# Tuning an antibody against a Chitinophaga late embryogenesis abundant protein

Target sequence: MKVCEGTFRMTILAIAAAIALSSCSFFKTPEARLPGKLAIKVFNITPQRPALRVTGVYYNPNNYGFTFTGGELDLRLDTFYLGHVKLDTVMNIPAHATFTVPVIVEPDFAKLGNSGINMADSVQVSFSGTMAGKVGWFSKKIDIKYQGKHFLDISF

Starting antibody Fv: VH: QVHLQQSGAELMKPGASVKISCKATGYTITNSIVEWVKQRPGHGLEWLGEIIPQNGKTHYNEKFKGKATFTTDTSSNTAYMQLSSLTSEDSAVYYCSRISYLDGVAYWGQGTSVTVSS VL: DIVMTQATPSIPVTPGESVSISCRSNKSLPDSDFSNGLYWFLQRPGQSPRLLIFRVSERASGVPDRFSGSGSGTAFTLRISRVEAADVGIYFCLQGSPYTATFGAGTKLELK

Folding the sequences together gives this model.
Amino acid sequence: MKVCEGTFRMTILAIAAAIALSSCSFFKTPEARLPGKLAIKVFNITPQRPALRVTGVYYNPNNYGFTFTGGELDLRLDTFYLGHVKLDTVMNIPAHATFTVPVIVEPDFAKLGNSGINMADSVQVSFSGTMAGKVGWFSKKIDIKYQGKHFLDISF
Amino acid sequence: QVHLQQSGAELMKPGASVKISCKATGYTITNSIVEWVKQRPGHGLEWLGEIIPQNGKTHYNEKFKGKATFTTDTSSNTAYMQLSSLTSEDSAVYYCSRISYLDGVAYWGQGTSVTVSS
Amino acid sequence: DIVMTQATPSIPVTPGESVSISCRSNKSLPDSDFSNGLYWFLQRPGQSPRLLIFRVSERASGVPDRFSGSGSGTAFTLRISRVEAADVGIYFCLQGSPYTATFGAGTKLELK
């Protein structure tokens, strides 16, 4: 939902334009602002569960804030499927603000090692899925699709 | 698993204040939005408001602004609601709830009965 | 202010029948890119409410597909096909907005 009454100019004209509430600002999908060197941390959730943390950087282009309420993503490096991730993070995102979303994936590291991906070169990073946000009791699932070439800044 | 445990029933006098707790187990409360709901006998449900424990931001139903105050203690994984200046109209069962808006997984506390007697 | 009306306070049913429960608001919320903030809850006697439907028509996790929600504007419906004894209780709608949320008074579903 566009937050028409609360963010639409906050004027008497906005109230008088209640019949034109369909003309309120549309929710603009947050924009990926992933850097050219994408940070990836390799770690163990437990000694038996190695994982990657990939931190996404996004921008809220809307004139109003929203609450990020999670998402689900499928991730790829080149053609290699890293895995499916469920994001269970809740964050209040201000208007016109950059925000970060850490993503933890547990790939098959043996298959990843045999994938032929040259981690020293630029890699095609892809993710797709949905994210959810809310403004008050209005909520929306937004389809997400991203592809971009990045150098991987891998740390341990 | 995920569970919301509320504090026990309260018998209160008019003009007093009461604080109701809602302890989360099975998840970290900062990964949620906590909703508070009032139910009087023979009446429907009333939404009191919500708190986002990640940053403490609150949204109150205007009807209950000044009556209800929401806080959280992240170290104890507990949300609180305080009701002030109690009257007989505050006699109700109060619920806390966590609703996931991605997939509709919802958890409710068992309710806390508050009785205000003159 | 938004007022949610559930015009039928009680509906008697026989198990196996289908039933529709109506909810109407006095004001239409603006169109938006976000889903409408219409929810349905069931409260069985002595229990906490249970979320059935959110975003007008999306079933909550674990809710059987015999429950469905529909509607737009000011008129919304919860349909229950093949009612079971376990479906007895009070059904509440909630209309949410960016600023607040308002429950209907409830519709009691009871066995004949």

The target was a late embryogenesis abundant protein from Chitinophaga, and the site spanned several strands and neighbouring loops. Target Trp137 sat on a loop between the two antibody chains, while target Lys86, Lys134 and Lys141 paired with acidic antibody side chains. Residues are numbered sequentially along each chain, not by an antibody scheme.

However believable they seem, the structures and binding effects described here were computed, not measured. Each candidate made one substitution in the incumbent, the best design up to that point.

## CDR-L1 and CDR-H3

Changing light-chain Asp33 to Lys sent computed binding sharply down. The aspartate, in CDR-L1, had rested against target Phe26, Phe27 and Lys140, with hydrogen bonds to the latter two. The lysine candidate could not be placed reliably on the target, so repulsion from target Lys140 is only a possible explanation. The starting design remained the incumbent.

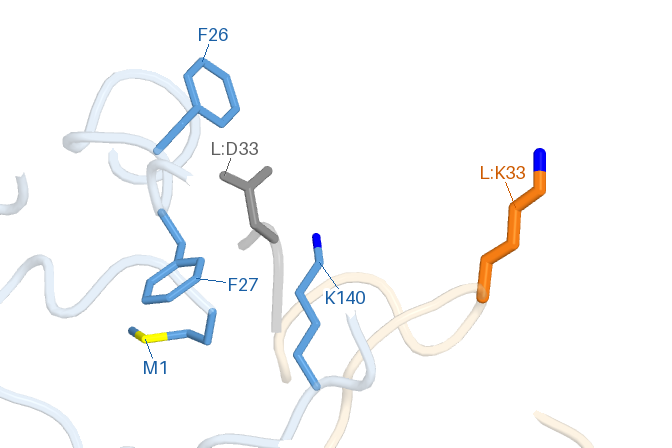
Light-chain Asp33 (gray) to Lys (orange), overlaid on the earlier pose, with target Met1, Phe26, Phe27 and Lys140 in blue. In every panel, a dashed line is a polar contact in that particular model; the text counts only contacts that most of the models share.

Heavy-chain Leu102 to Tyr, in CDR-H3, was superior by the score and became the incumbent. Leucine had lain against target Gly71, Ala132 and Lys141. Tyrosine kept those contacts, spread onto target Gly70, Glu72, Thr130 and Met131, and hydrogen-bonded to Thr130 and, through its backbone, Lys141. Glycines leave a strand's surface open, which probably suited a broad ring. Elsewhere, heavy-chain Gln54 gained a hydrogen bond to the backbone of target Asn92, and heavy-chain Tyr101 met target Trp137.

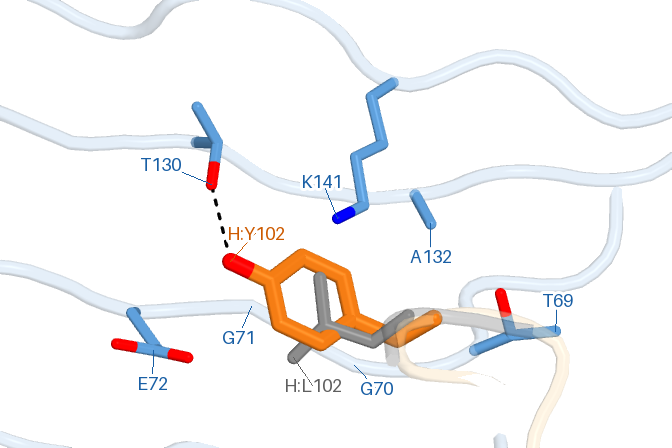
Heavy-chain Leu102 to Tyr, with target Gly70, Gly71, Glu72, Thr130, Ala132 and Lys141.

Computed binding went down with light-chain Tyr39 to Leu, and the tyrosine stayed. Both side chains touched target Trp137 from CDR-L1, but leucine had no hydroxyl to bond with that residue's backbone. A hydrogen bond from light-chain Ser35 to the backbone of target Ser139 also disappeared. Nonpolar contact alone was apparently a poor replacement.

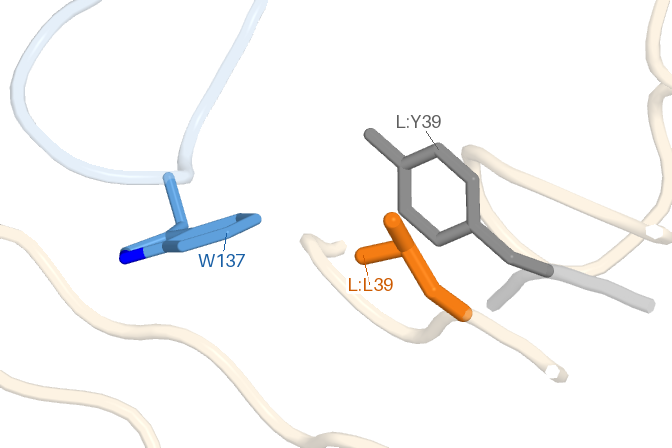
Light-chain Tyr39 to Leu, beside target Trp137.

The candidate carrying heavy-chain Tyr102 to Asn was far inferior by the score and was dropped. Asparagine hydrogen-bonded to the backbone of target Thr69, but of the wide patch under the ring it retained only target Gly70. The salt bridge between heavy-chain Asp103 and target Lys86 was lost too, as was the contact of light-chain Phe34 with target Lys140. A small polar group seemed unable to make up for that much surface.

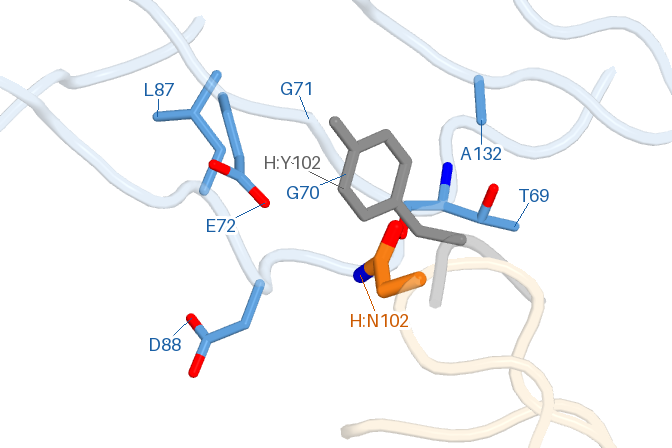
Heavy-chain Tyr102 to Asn, with target Thr69, Gly70, Gly71, Glu72 and Ala132.

## The light chain around the target's tryptophan loop

With light-chain Pro98 changed to Leu, computed binding went up, and this CDR-L3 substitution joined heavy-chain Tyr102 in the incumbent. Proline had touched target Phe138, whereas leucine leaned on target Val135. Heavy-chain Ile33 meanwhile lost contact with target Lys134. A longer side chain or a freer backbone may have fitted this hydrophobic stretch better, though the exchange of contacts does not clearly explain the gain.

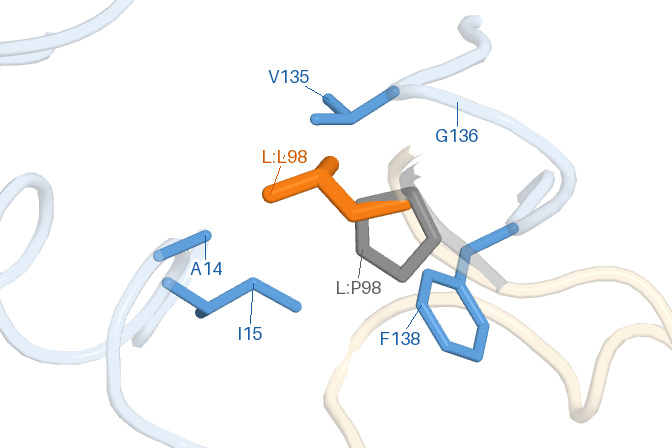
Light-chain Pro98 to Leu, the old binder overlaid on the new pose, with target Val135, Gly136 and Phe138.

Light-chain Thr100 to Ile proved inferior by the score and was not kept. Either residue at this CDR-L3 position only grazed target Trp137. Light-chain Ser97 and Tyr99 even picked up contacts with target Phe138 and Gly136, respectively, so the contacts leave the decline unexplained.

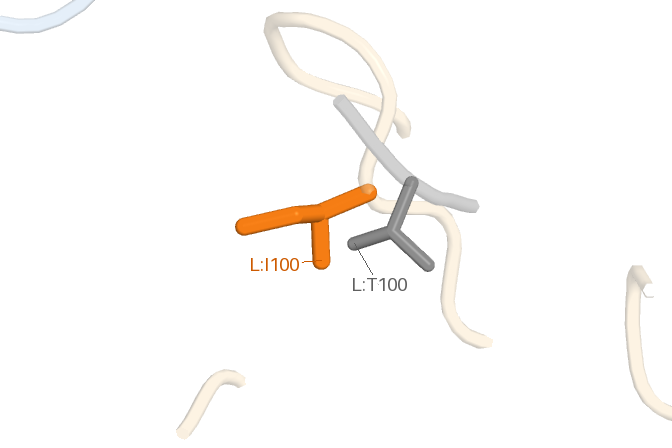
Light-chain Thr100 to Ile, with no target residue near enough to show.

Computed binding went down steeply for light-chain Ala101 to Ile, also in CDR-L3. Alanine had sat directly against target Trp137, and no trustworthy arrangement of the complex emerged with isoleucine. The branched side chain may have taken space that the tryptophan needed. Alanine was retained.

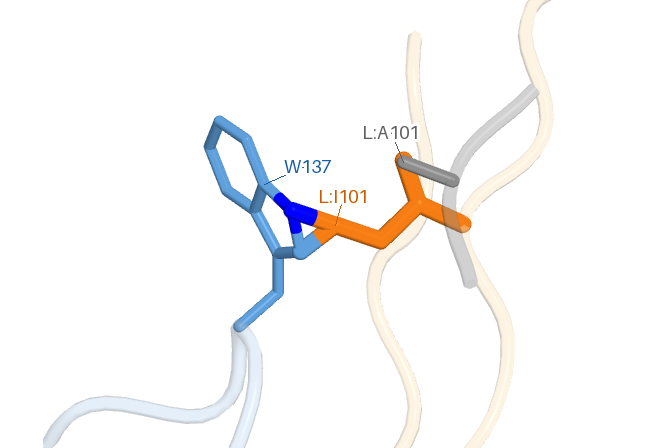
Light-chain Ala101 to Ile, next to target Trp137.

Light-chain Gly37 to Phe gave a candidate far inferior by the score, leaving the incumbent in place. The CDR-L1 glycine had only brushed target Trp137 and Phe138, and the new ring made fuller contact with Phe138. That contact does not account for the loss, but the antibody loop may have depended on glycine's small size or unusual backbone freedom.

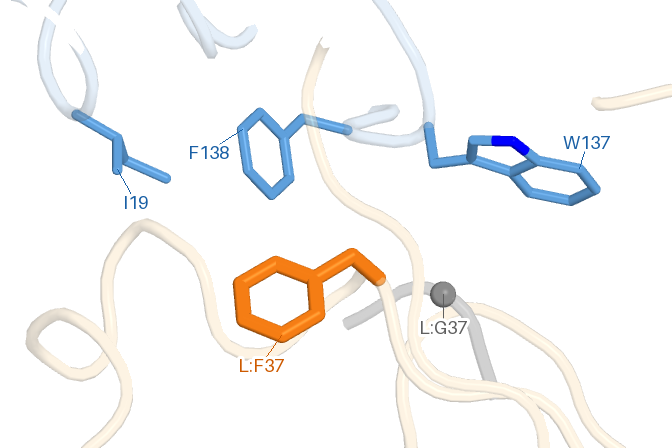
Light-chain Gly37 to Phe, with target Ile19, Trp137 and Phe138.

Changing light-chain Phe34 to Pro brought computed binding down, so phenylalanine stayed. Its ring had reached from CDR-L1 to target Phe27, Phe138 and Lys140, while proline held no lasting contact. Neighbouring light-chain Asp33 lost its hydrogen bond to target Ser25 and its salt bridge with target Lys140, and heavy-chain Ile33 shifted from target Val90 to Thr67. Lost aromatic packing and a constrained backbone were both plausible causes.

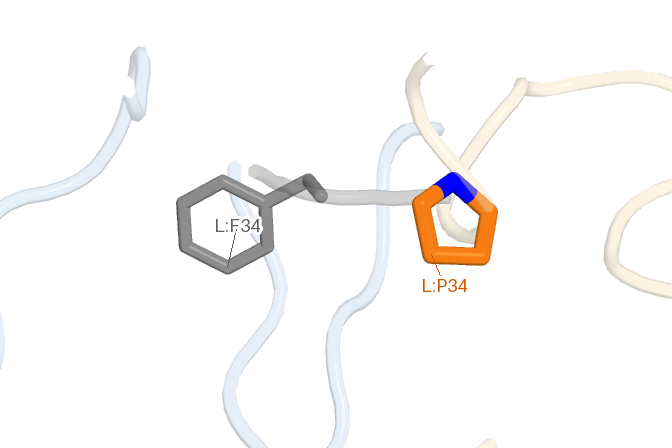
Light-chain Phe34 to Pro, the old binder overlaid on the new pose, with no target residue close enough to draw.

## The target's N-terminal segment and strand face

Light-chain Tyr99 to Phe left computed binding essentially unchanged and was not adopted. The CDR-L3 tyrosine had touched target Ala14, whereas phenylalanine found no consistent partner, and light-chain Asp33 lost its hydrogen bond to target Ser25. Neither interaction appeared to contribute much.

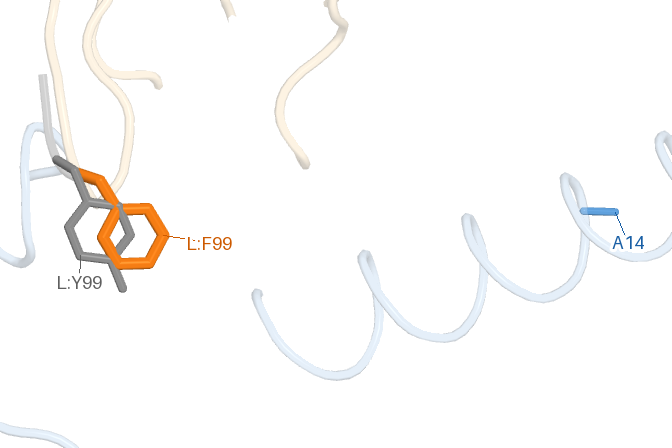
Light-chain Tyr99 to Phe, near target Ala14.

Reverting heavy-chain Tyr102 to Leu was inferior by the score. Leucine still covered target Gly71, Glu72, Ala132 and Lys141 and kept the backbone hydrogen bond to Lys141, but it gave up target Gly70 and Thr130. Heavy-chain Glu50 also lost its salt bridge with target Lys134, and heavy-chain Tyr101 left target Trp137. Tyrosine stayed, and the order of tyrosine, leucine, then asparagine suggested that coverage of these strands mattered.

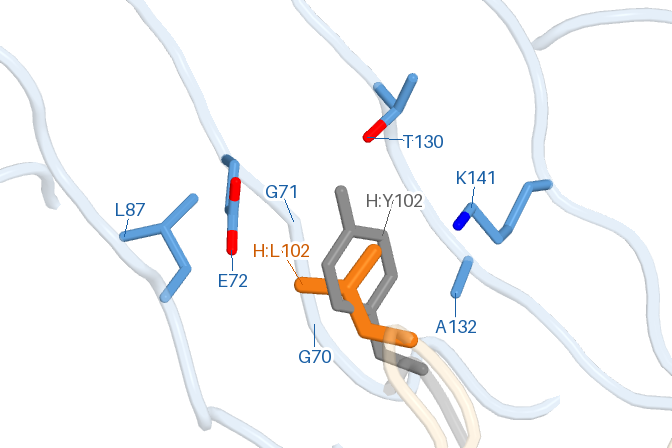
Heavy-chain Tyr102 to Leu, with target Gly70, Gly71, Glu72, Thr130, Ala132 and Lys141.

Light-chain Pro30 to Tyr came out about level with the incumbent by the score. The CDR-L1 proline had made no persistent contact. Tyrosine lay against target Glu5 and Gly6 and formed hydrogen bonds with the backbones of target Cys4 and Gly6. However, light-chain Asp33 lost its bond to target Ser25 and its salt bridge with target Lys140, perhaps cancelling any benefit. Proline was kept.

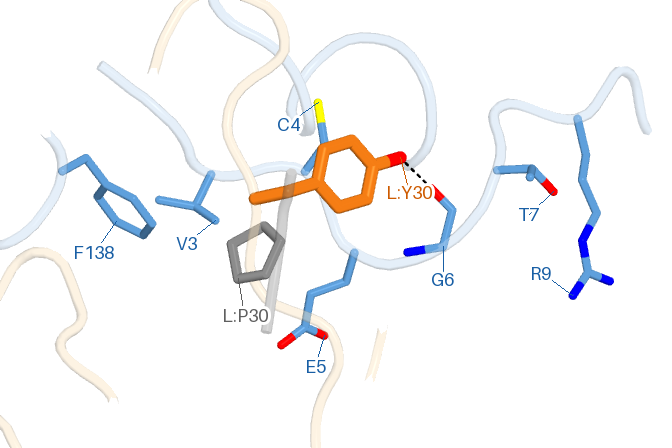
Light-chain Pro30 to Tyr, with target Val3, Cys4, Glu5 and Gly6.

## CDR-H2

Computed binding went down when heavy-chain Glu50 was changed to Asp. Glutamate had formed a salt bridge with target Lys134, which aspartate, one methylene shorter, scarcely reached. Since the charge was the same, length was the likely issue, and glutamate remained.

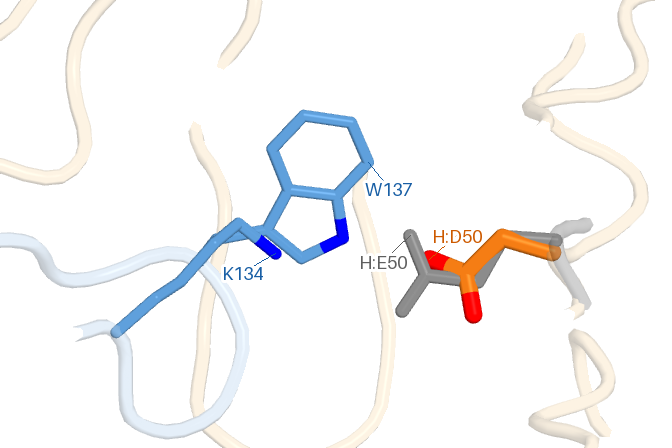
Heavy-chain Glu50 to Asp, with target Lys134 and Trp137.

Heavy-chain Asn55 to Asp was superior by the score and entered the incumbent. Asparagine had only skimmed target Asn92, while aspartate hydrogen-bonded to it. A carboxylate is a stronger acceptor than an amide of similar size, which may explain the gain. Heavy-chain Ile33 also regained contact with target Lys134, and light-chain Asp33 lost its bond to target Ser25.

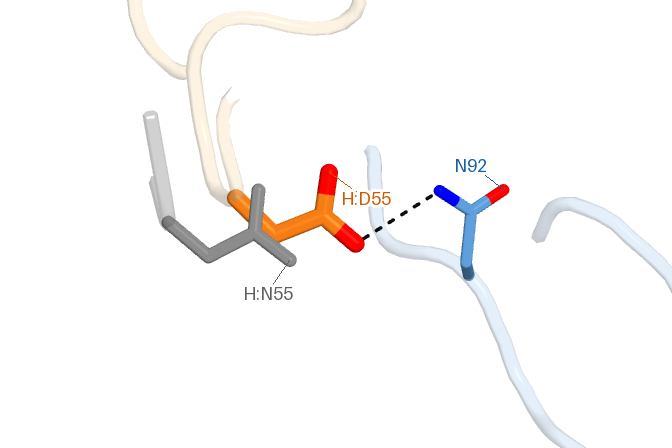
Heavy-chain Asn55 to Asp, beside target Asn92.

## The whole interface

The best design combined heavy-chain Leu102 to Tyr, light-chain Pro98 to Leu and heavy-chain Asn55 to Asp. It was far superior to the start by the score, and its interface was predicted with confidence.

Final antibody Fv: VH: QVHLQQSGAELMKPGASVKISCKATGYTITNSIVEWVKQRPGHGLEWLGEIIPQDGKTHYNEKFKGKATFTTDTSSNTAYMQLSSLTSEDSAVYYCSRISYYDGVAYWGQGTSVTVSS VL: DIVMTQATPSIPVTPGESVSISCRSNKSLPDSDFSNGLYWFLQRPGQSPRLLIFRVSERASGVPDRFSGSGSGTAFTLRISRVEAADVGIYFCLQGSLYTATFGAGTKLELK

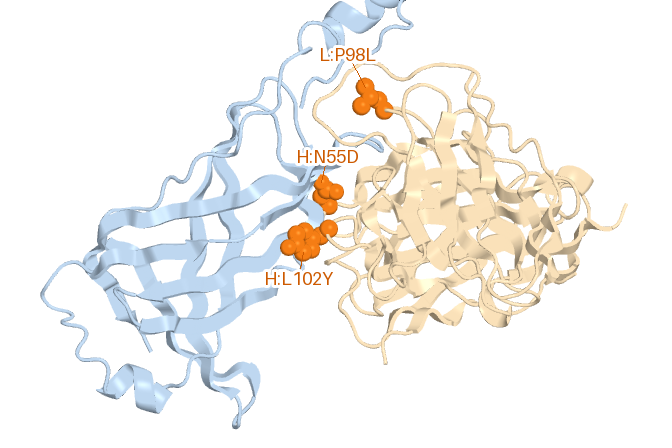
The final complex, with the target in pale blue, the antibody in pale orange and the substituted side chains as orange spheres.

The predictions favored a binder that enclosed target Trp137 without crowding it, using a small residue at light-chain 101 and a hydrogen-bonding tyrosine at light-chain 39. Beside that pocket, the hydrophobic surface of target Val135 and Phe138 suited phenylalanine at light-chain 34 and leucine at light-chain 98. The open strand face around target Gly70, Gly71 and Thr130 was best served by a broad ring with a polar tip, tyrosine at heavy-chain 102.

They also favored well-placed acids: a full-length glutamate at heavy-chain 50 for target Lys134, aspartate at heavy-chain 55 for target Asn92, and aspartate at light-chain 33 near target Lys140. The changes to avoid most, by computed binding, were lysine at light-chain 33, bulk at light-chain 37 or 101, and a small polar residue at heavy-chain 102. Extra contact with the target's N-terminal segment from light-chain 30 brought no net predicted gain.